Biochemist: The target is the ferric uptake regulation protein from Neisseria gonorrhoeae.

Target sequence: MEKFSNIAQLKDSGLKVTGPRLKILDLFEKHAEEHLSAEDVYRILLEEGVEIGVATIYRVLTQFEQAGILQRHHFETGKAVYELDKGDHHDHIVCVKCGEVTEFHNPEIEALQDKIAEENGYRIVDHALYMYGVCSDCQAKGKR

Starting minibinder: GFDREFMEEMFYEFVDALKNNGNEEYLRAFMQMDDSEFREFFERVMREGRFSERDRERFREFFEFIMRNQ

Backbone model:
């Protein structure tokens, strides 16, 4: 069931169906709430007994981002991470020590953004909010 | 010398170059190919694609890195 749905998704996105593409798409579907780097993808696949070359992983991630299957984030903390393009808006908090990403959506923040824009003569057509902090796990380890 | 972060950056730069300057045919080919087709695809793009000589040199180095680090 899942494999057939992923085949249709690749074809609808204009992509040829290949083994690596199916494996990587399935991985993101299983990790739908996570932000994964190319290194994370490689590591997770290896843990599952699947070996896909690093260059292939970067190529497929690039193709998936170009096709709109994945959204790419290059946070100020350094490396690019990817998530499934869910079509909904959300904002991000990034740990500057470990790179962990927390997604959030808060209508009160959205309302304040609209109010500020209106007060300055703007109508918002798009925005991206990135916050940088230290996650609780890193605080517990004394990384502050 | 290239590393994994540079490989990712170069993939995005390469795709951007394919989107522009009349290279759109090659972008469609890039989206369809698998690993077994990459060498032939790249050689075709470097021969027929519309790139500055600097970009052509950069992308050849990139290709050599990819093939060495498969």
């Amino acid at each position: 069931m899942e494999k057939f749905s992923n085949i249709a998704q690749l074809k609808d996105s204009g992509l040829k169906v290949t083994g690596p593409r199916l494996k990587i798409l399935d991985l993101f579907e299983k990790h739908a709430e996570e932000h994964l780097s190319a290194e994370d993808v490689y590591r997770i696949l290896l843990e599952e007994g699947v070996e896909i070359g690093v260059a292939t992983i970067y190529r497929v991630l690039t193709q998936f981002e170009q096709a709109g299957i994945l959204q790419r984030h290059h946070f100020e903390t350094g490396k690019a991470v990817y998530e499934l393009d869910k079509g909904d808006h959300h904002d991000h908090i990034v740990c500057v020590k470990c790179g962990e990403v927390t997604e959030f959506h808060n209508p009160e923040i959205e309302a304040l953004q609209d109010k500020i824009a209106e007060e300055n003569g703007y109508r918002i057509v798009d925005h991206a909010l990135y916050m940088y902090g230290v996650c609780s796990d890193c605080q517990a380890k004394g990384k502050r | 010398g290239f590393d994994r972060e540079f490989m990712e950056e170069m993939f995005y730069e390469f795709v951007d170059a394919l989107k522009n300057n009349g290279n759109e045919e090659y972008l469609r080919a890039f989206m369809q190919m698998d690993d077994s087709e990459f060498r032939e695809f790249f050689e075709r793009v470097m021969r027929e694609g519309r790139f500055s000589e600097r970009d052509r040199e950069r992308f050849r180095e990139f290709f050599e890195f990819i093939m060495r680090n498969q």

Structural biologist: All the structures and binding outcomes here are computed, not measured.

Biochemist: In the first trial, does changing binder Val15 to Thr, Lys19 to Gln and Gln32 to Asn help or hurt?

Structural biologist: Neither, by prediction, so the starting design remains the parent, the best so far and the base for new mutations. Binder positions 15 and 19 let go of target Thr62 and Gln66. Position 32 trades hydrogen bonds to the target's Gly14 and Lys16 backbone for bonding to Arg21. The pose shifts, and new packing by binder Phe2 may offset the losses.

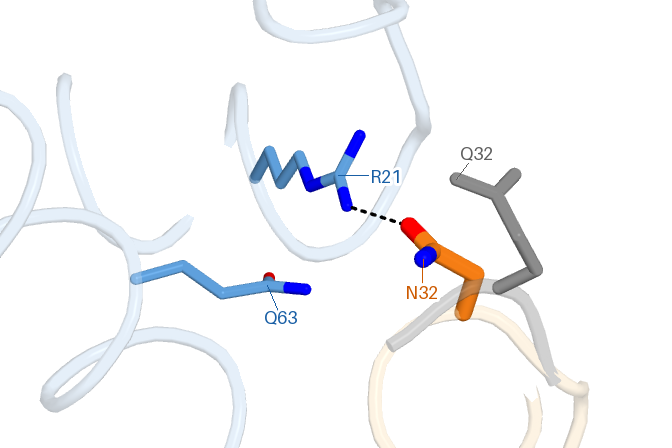
Gln32 to Asn near target Arg21 and Gln63, with the parent overlaid on the new pose, the old side chain gray, the new orange and target residues blue. Only one of the repeated predictions is pictured each time, with dashes for its possible hydrogen bonds; the discussion ignores those that don't recur across predictions.

Biochemist: Do Phe11 to Thr, Val15 to Trp and Met33 to Gln improve recognition of the target?

Structural biologist: No, predicted recognition worsens, and no reliable pose emerges. The parent's Phe11 lies against target Tyr58, Arg59 and Thr62. Threonine probably cannot cover that surface, while a bulky Trp15 could crowd it.

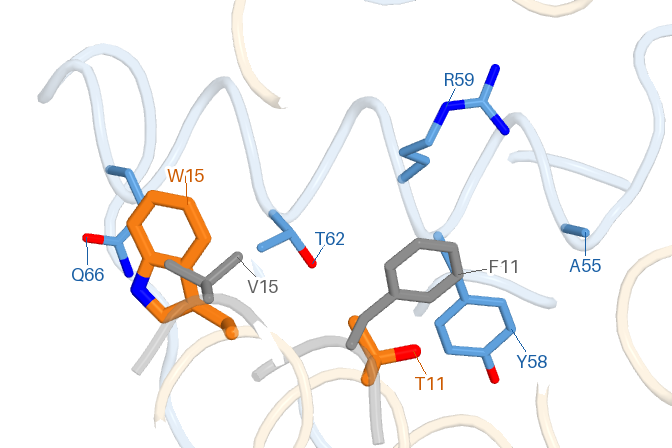
Phe11 to Thr and Val15 to Trp, with target Tyr58, Arg59 and Thr62.

Biochemist: Is the variant with Glu8 to Asp, Phe30 to Asp and Met31 to Trp worse at binding than the parent?

Structural biologist: Yes, it is predicted to be far worse, with its placement uncertain. Shortening binder Glu8 may break its salt bridge to target Arg72. Asp30 puts a charge where a ring packed against target Arg59, Thr62 and Gln63, and Trp31 may be too large. Any of these could be responsible.

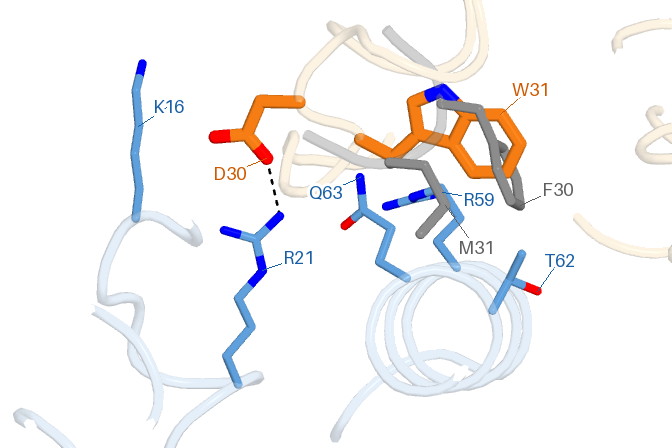
Met31 to Trp and Phe30 to Asp, parent overlaid, with target Arg21, Arg59 and Gln63.

Biochemist: Is it a worse binder after Met7 to Ile, Phe30 to Tyr and Phe42 to Ala?

Structural biologist: No, it is predicted to bind better, and becomes the parent. Tyr30 keeps the ring against target Arg59 and Gln63 and adds a hydrogen bond to Thr62, a plausible but unisolated source of the gain. Ile7 retains target Tyr58 but loses Ala55, while binder position 42 stays out of steady contact.

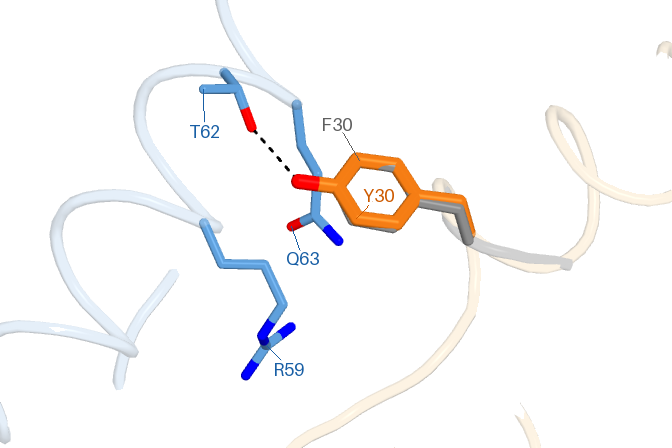
Phe30 to Tyr, with target Arg59, Thr62 and Gln63.

Biochemist: Is binding preserved with Val15 to Ile and Met31 to Ile?

Structural biologist: Preserved and improved in the prediction, so both carry forward. Val15 only grazes target Thr62 and Gln66, whereas isoleucine, a carbon larger, rests against both. Ile31 keeps target Gln66 and Ala67 but gives up Leu15, Gln63 and Arg21. Snugger packing may explain the gain, though the mutations' shares are unknown.

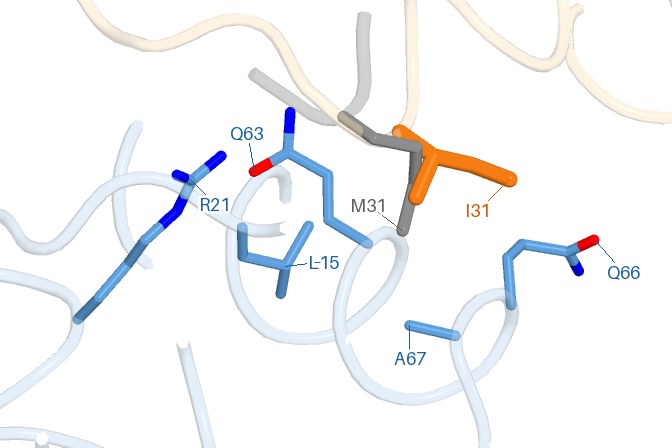
Met31 to Ile, with target Leu15, Gln63, Gln66 and Ala67.

Biochemist: Would Arg4 to His, Met33 to Ala and Arg39 to Ala leave it binding any differently?

Structural biologist: Yes, slightly more strongly as modelled, making this the parent. Like the arginine, His4 contacts target Tyr58, but its ring also meets Glu39 and Tyr42. Ala33 keeps the hydrogen bonds to target Arg21 and Gln63, which come from its backbone. Binder position 39 has no lasting contact either way.

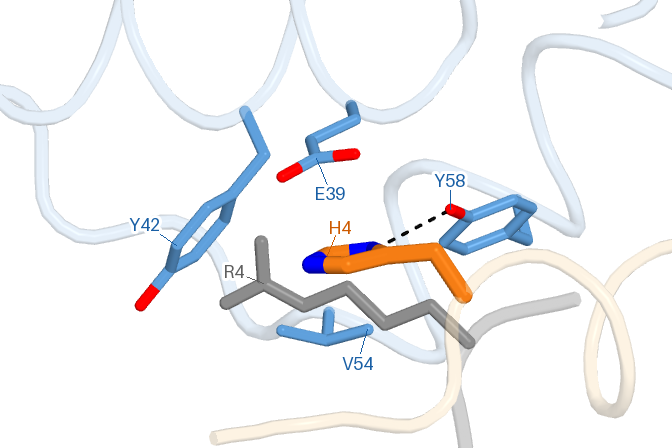
Arg4 to His, with target Glu39, Tyr42 and Tyr58.

Biochemist: Do Ile15 to Ser, Glu37 to Leu and Gln70 to Leu help or hurt?

Structural biologist: They hurt predicted binding badly, leaving no dependable pose. Serine probably cannot fill the space by target Thr62 and Gln66, and leucine cannot replace Glu37's salt bridge to target Lys16. The parent's Gln70 only brushes the target.

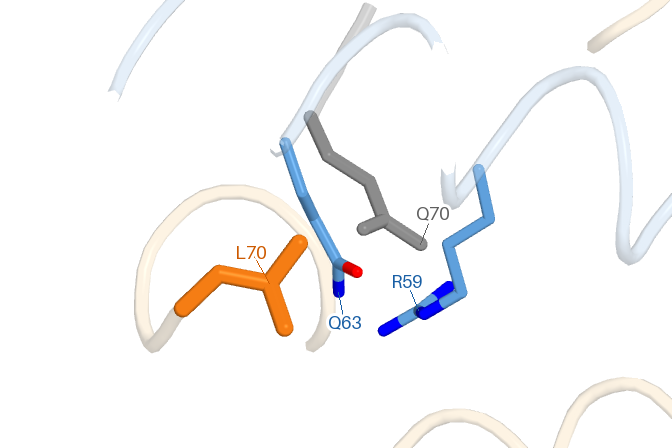
Gln70 to Leu, parent overlaid, with target Arg59 and Gln63.

Biochemist: Do Glu13 to Ala, Ile15 to Val and Ala39 to Arg confer better recognition?

Structural biologist: No, computed recognition is about the same, and the parent stays. Val15 loses target Thr62 but holds Gln66, so a smaller nonpolar side chain seems tolerable here. Binder positions 13 and 39 have no steady target partner before or after.

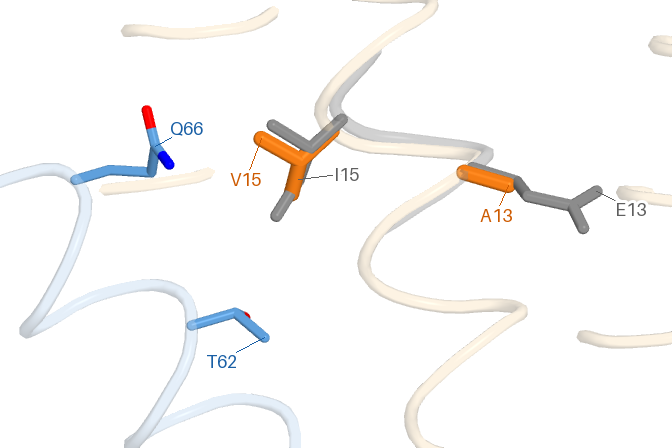
Ile15 to Val and Glu13 to Ala, with target Thr62 and Gln66.

Biochemist: Is the variant with His4 to Arg, Asn23 to Asp and Glu53 to Arg worse at binding?

Structural biologist: No, it is predicted to be equivalent, and is not kept. Arg4 exchanges target Glu39 for Val54 while retaining Tyr42 and Tyr58, and the other mutations lie outside the interface. That cautions against crediting histidine alone for the earlier slight gain.

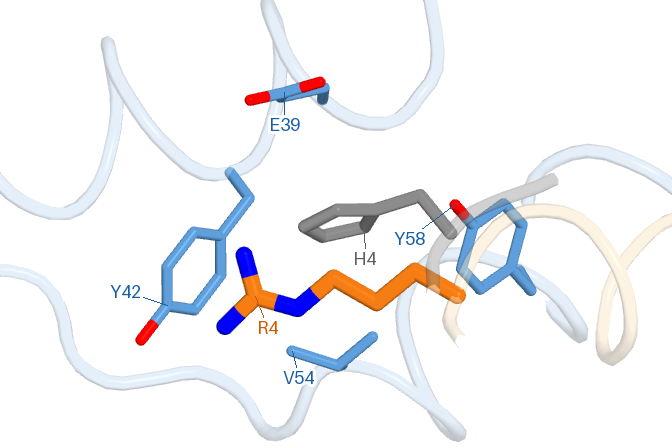
His4 to Arg, with target Glu39, Tyr42, Val54 and Tyr58.

Biochemist: Is it a poorer binder after Asp34 to Trp, Glu37 to Trp and Phe38 to Tyr?

Structural biologist: Yes, it is expected to bind far worse, and cannot be placed reliably. In the parent, both acids pair with target Lys16, and Phe38 leans on target Arg59. Replacing those charges with large neutral rings is a likely cause.

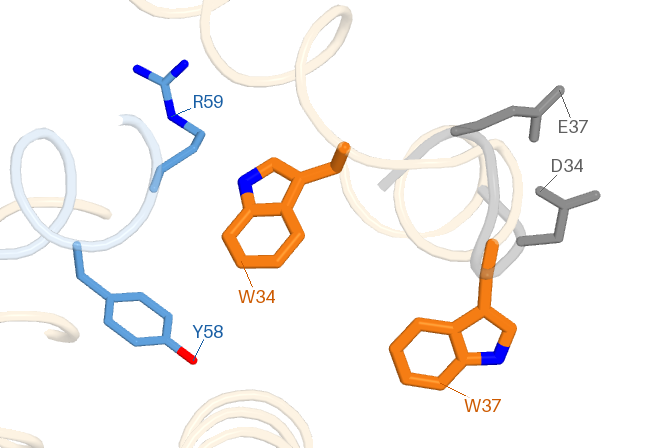
Asp34 to Trp and Glu37 to Trp, parent overlaid, with target Tyr58 and Arg59.

Biochemist: Is binding preserved with Ile7 to Val and Glu37 to Asp?

Structural biologist: Yes, predicted binding is essentially preserved, and the parent stands. Both side chains shorten but keep their chemistry: Val7 still touches target Tyr58, and Asp37 still pairs with target Lys16.

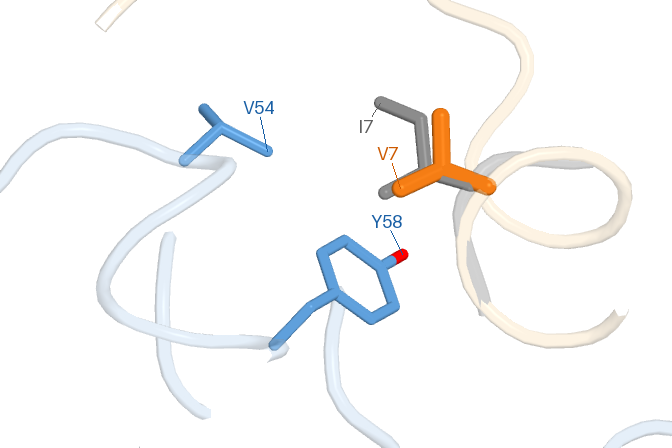
Ile7 to Val, with target Val54 and Tyr58.

Biochemist: Would Tyr12 to Ile and Tyr30 to Ile change how it binds?

Structural biologist: Yes, modelled binding is far weaker, with no trustworthy pose. The parent's Tyr12 sits against target Thr62 and Arg72 and hydrogen-bonds to Glu65 and Tyr82, while its Tyr30 bonds to target Thr62. Isoleucine offers neither the flat ring nor the hydroxyl that this polar surface appears to favor.

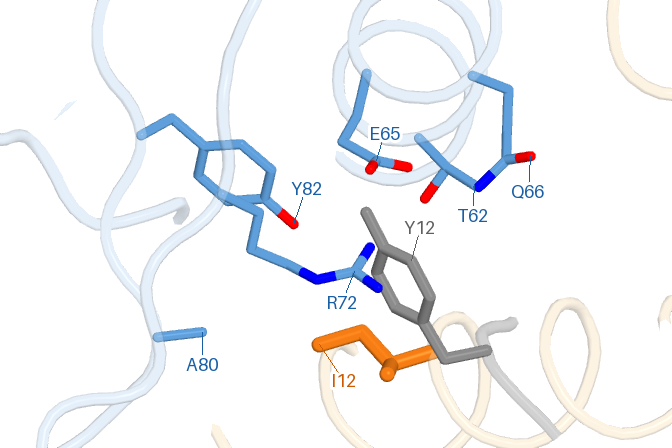
Tyr12 to Ile, with target Thr62, Glu65, Arg72 and Tyr82.

Biochemist: Do Tyr12 to His and Asp34 to Glu help or hurt?

Structural biologist: They hurt greatly in the prediction, and the pose is unresolved. Histidine may fall short of target Glu65 and Tyr82, while glutamate may be too long for aspartate's place beside target Lys16 and Thr18. Keeping a ring and a charge is apparently not enough.

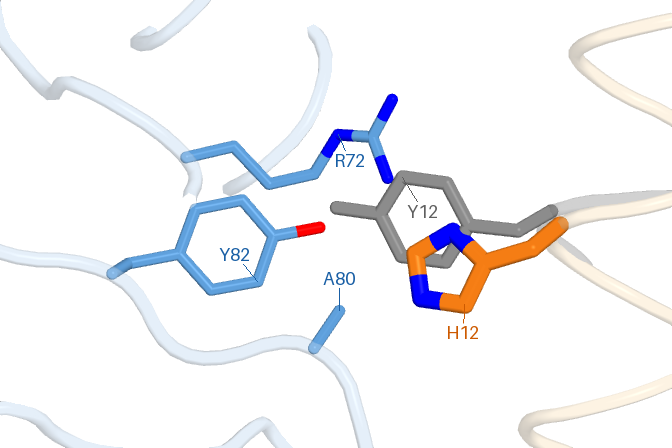
Tyr12 to His, parent overlaid, with target Arg72, Ala80 and Tyr82.

Biochemist: Do Phe65 to Trp and Ile66 to Ala improve recognition?

Structural biologist: Yes, predicted recognition improves, and this becomes the parent. Phe65 has no stable target contact, but the larger Trp65 reaches target Val54 and Ala55 as Ala66 largely withdraws from the latter. Binder Asn69 also gains backbone-to-backbone hydrogen bonds with both target residues. The small alanine may make room for this arrangement.

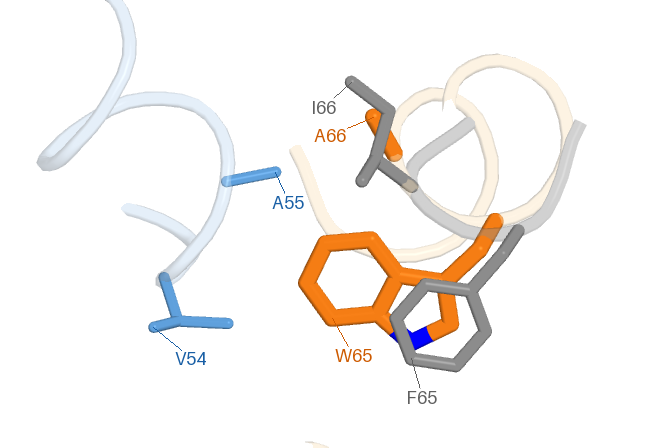
Phe65 to Trp and Ile66 to Ala, with target Val54 and Ala55.

Biochemist: Is the variant with Phe14 to Leu and Gln32 to Arg worse than that parent?

Structural biologist: No, it is computed to be equivalent, so the parent stays. Arg32 loses the hydrogen bond to target Gly14, but its backbone still bonds to target Arg21. Neither residue at binder position 14 steadily engages the target.

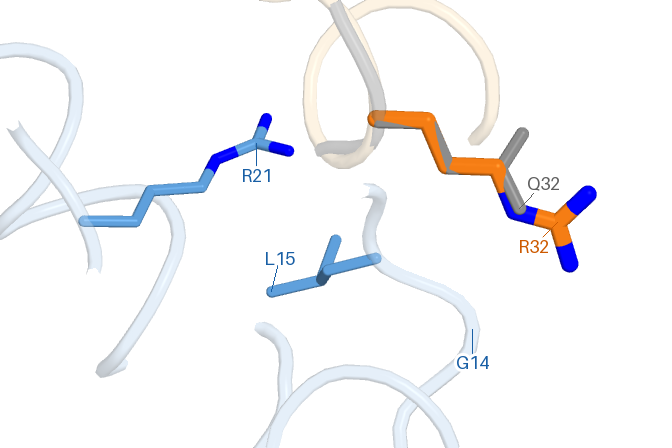
Gln32 to Arg, with target Gly14, Leu15 and Arg21.

Biochemist: Is it a worse binder if Asn20 to Arg accompanies Gln32 to Arg instead?

Structural biologist: No, it is predicted to bind about the same, and neither is kept. Binder position 20 remains off the interface. Arg32 again keeps target Arg21 and loses Gly14, suggesting that the Gly14 bond is dispensable.

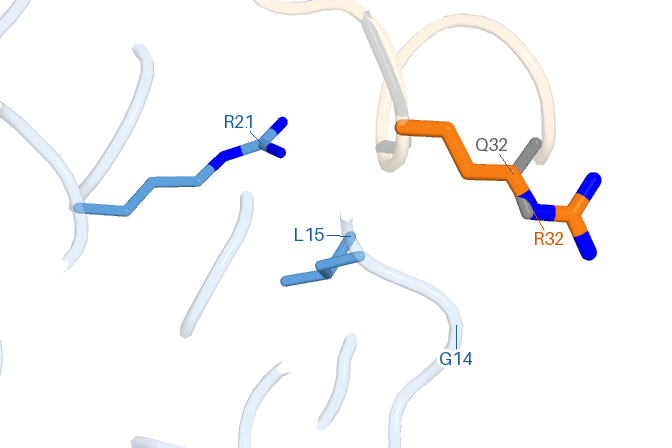
Gln32 to Arg, beside target Gly14, Leu15 and Arg21.

Biochemist: Is binding preserved with Gln32 to Ile and Asp35 to Leu?

Structural biologist: No, predicted binding is greatly reduced, without a credible pose. Binder Asp35 hydrogen-bonds to target Thr56 and forms a salt bridge with Arg59, and leucine can do neither. Since binder position 32 accepts asparagine and arginine, I suspect the lost acid, although the branched Ile32 could contribute.

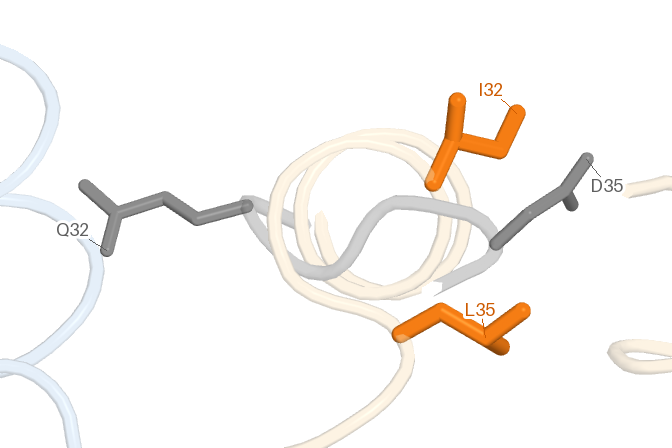
Asp35 to Leu and Gln32 to Ile, parent overlaid, with no target residue near enough to draw.

Biochemist: Would His4 to Met and Ile15 to Lys leave it binding differently?

Structural biologist: Yes, far more weakly as modelled. Met4 keeps target Glu39 and Tyr58 and swaps Tyr42 for Val54. Lys15 even adds a salt bridge to target Glu65 and packing against Thr62. However, binder Glu8 loses packing against target Tyr82, and binder Lys19 and Tyr30 lose hydrogen bonds to target Gln66 and Thr62. Lysine may unsettle its neighbors, but the contacts do not clearly explain so large a drop.

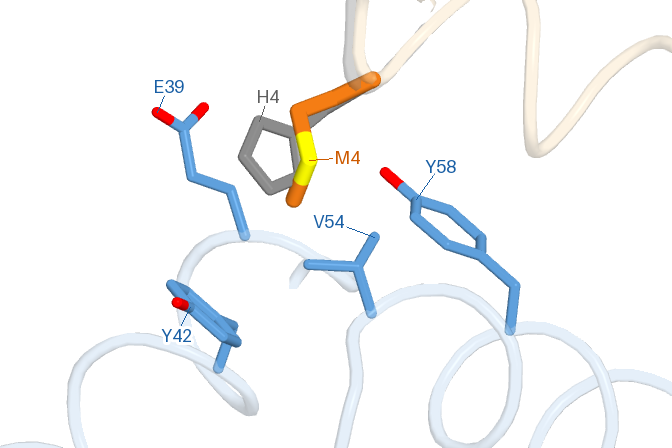
His4 to Met, with target Glu39, Tyr42, Val54 and Tyr58.

Biochemist: Do Ile15 to His and Ala33 to His help or hurt?

Structural biologist: They hurt, by prediction. His15 still meets target Gln66, but His33 loses alanine's backbone hydrogen bonds to target Arg21, Arg59 and Gln63. Methionine supports such bonds too, so the ring's shape may matter more than size. Binder Tyr30 also loses its bond to target Thr62.

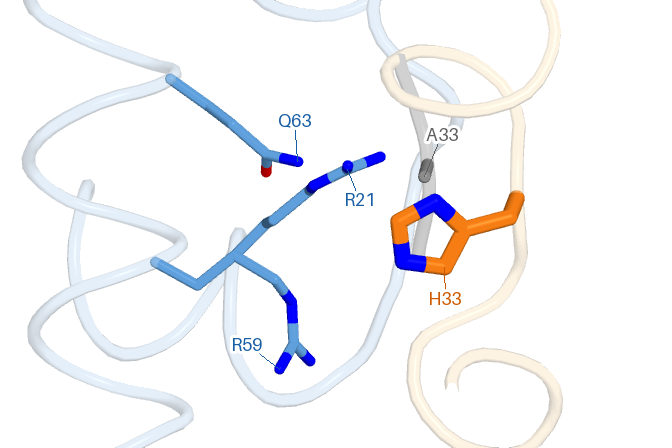
Ala33 to His, with target Arg21, Arg59 and Gln63.

Biochemist: Which design is best overall?

Structural biologist: The parent that gained Trp65 and Ala66, which is predicted to bind far better than the start and has a confidently modelled interface. It also carries His4, Ile7, Ile15, Tyr30, Ile31, Ala33, Ala39 and Ala42.

Final sequence: GFDHEFIEEMFYEFIDALKNNGNEEYLRAYIQADDSEFAEFAERVMREGRFSERDRERFREFFEWAMRNQ

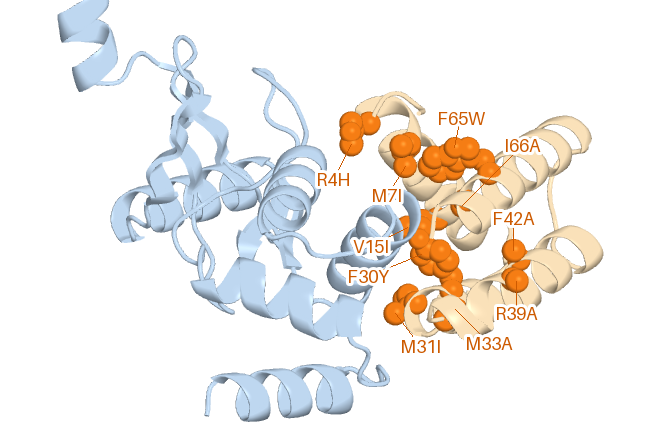
The final complex, with the target pale blue, the binder pale orange and side chains that differ from the start as orange spheres.

Biochemist: What does this target want from a binder?

Structural biologist: The predictions favor aromatic rings at binder positions 11, 12 and 30 against the target helix running through Tyr58, Arg59 and Thr62, with tyrosines at 12 and 30 adding hydrogen bonds. They favor modest nonpolar side chains at binder positions 7, 15 and 31, and Trp65 paired with Ala66 beside target Val54 and Ala55.

Around that core, they favor acids facing the target's positive charges: binder Glu8 for Arg72, Asp34 and either acid at 37 for Lys16, and Asp35 for Arg59. Alanine suffices at binder position 33, where the backbone does the bonding, and histidine or arginine serves at 4.

They disfavor removing those acids, replacing the central rings, or putting serine, lysine or a bulky ring at binder position 15. Because the mutations come in groups, each preference remains an inference.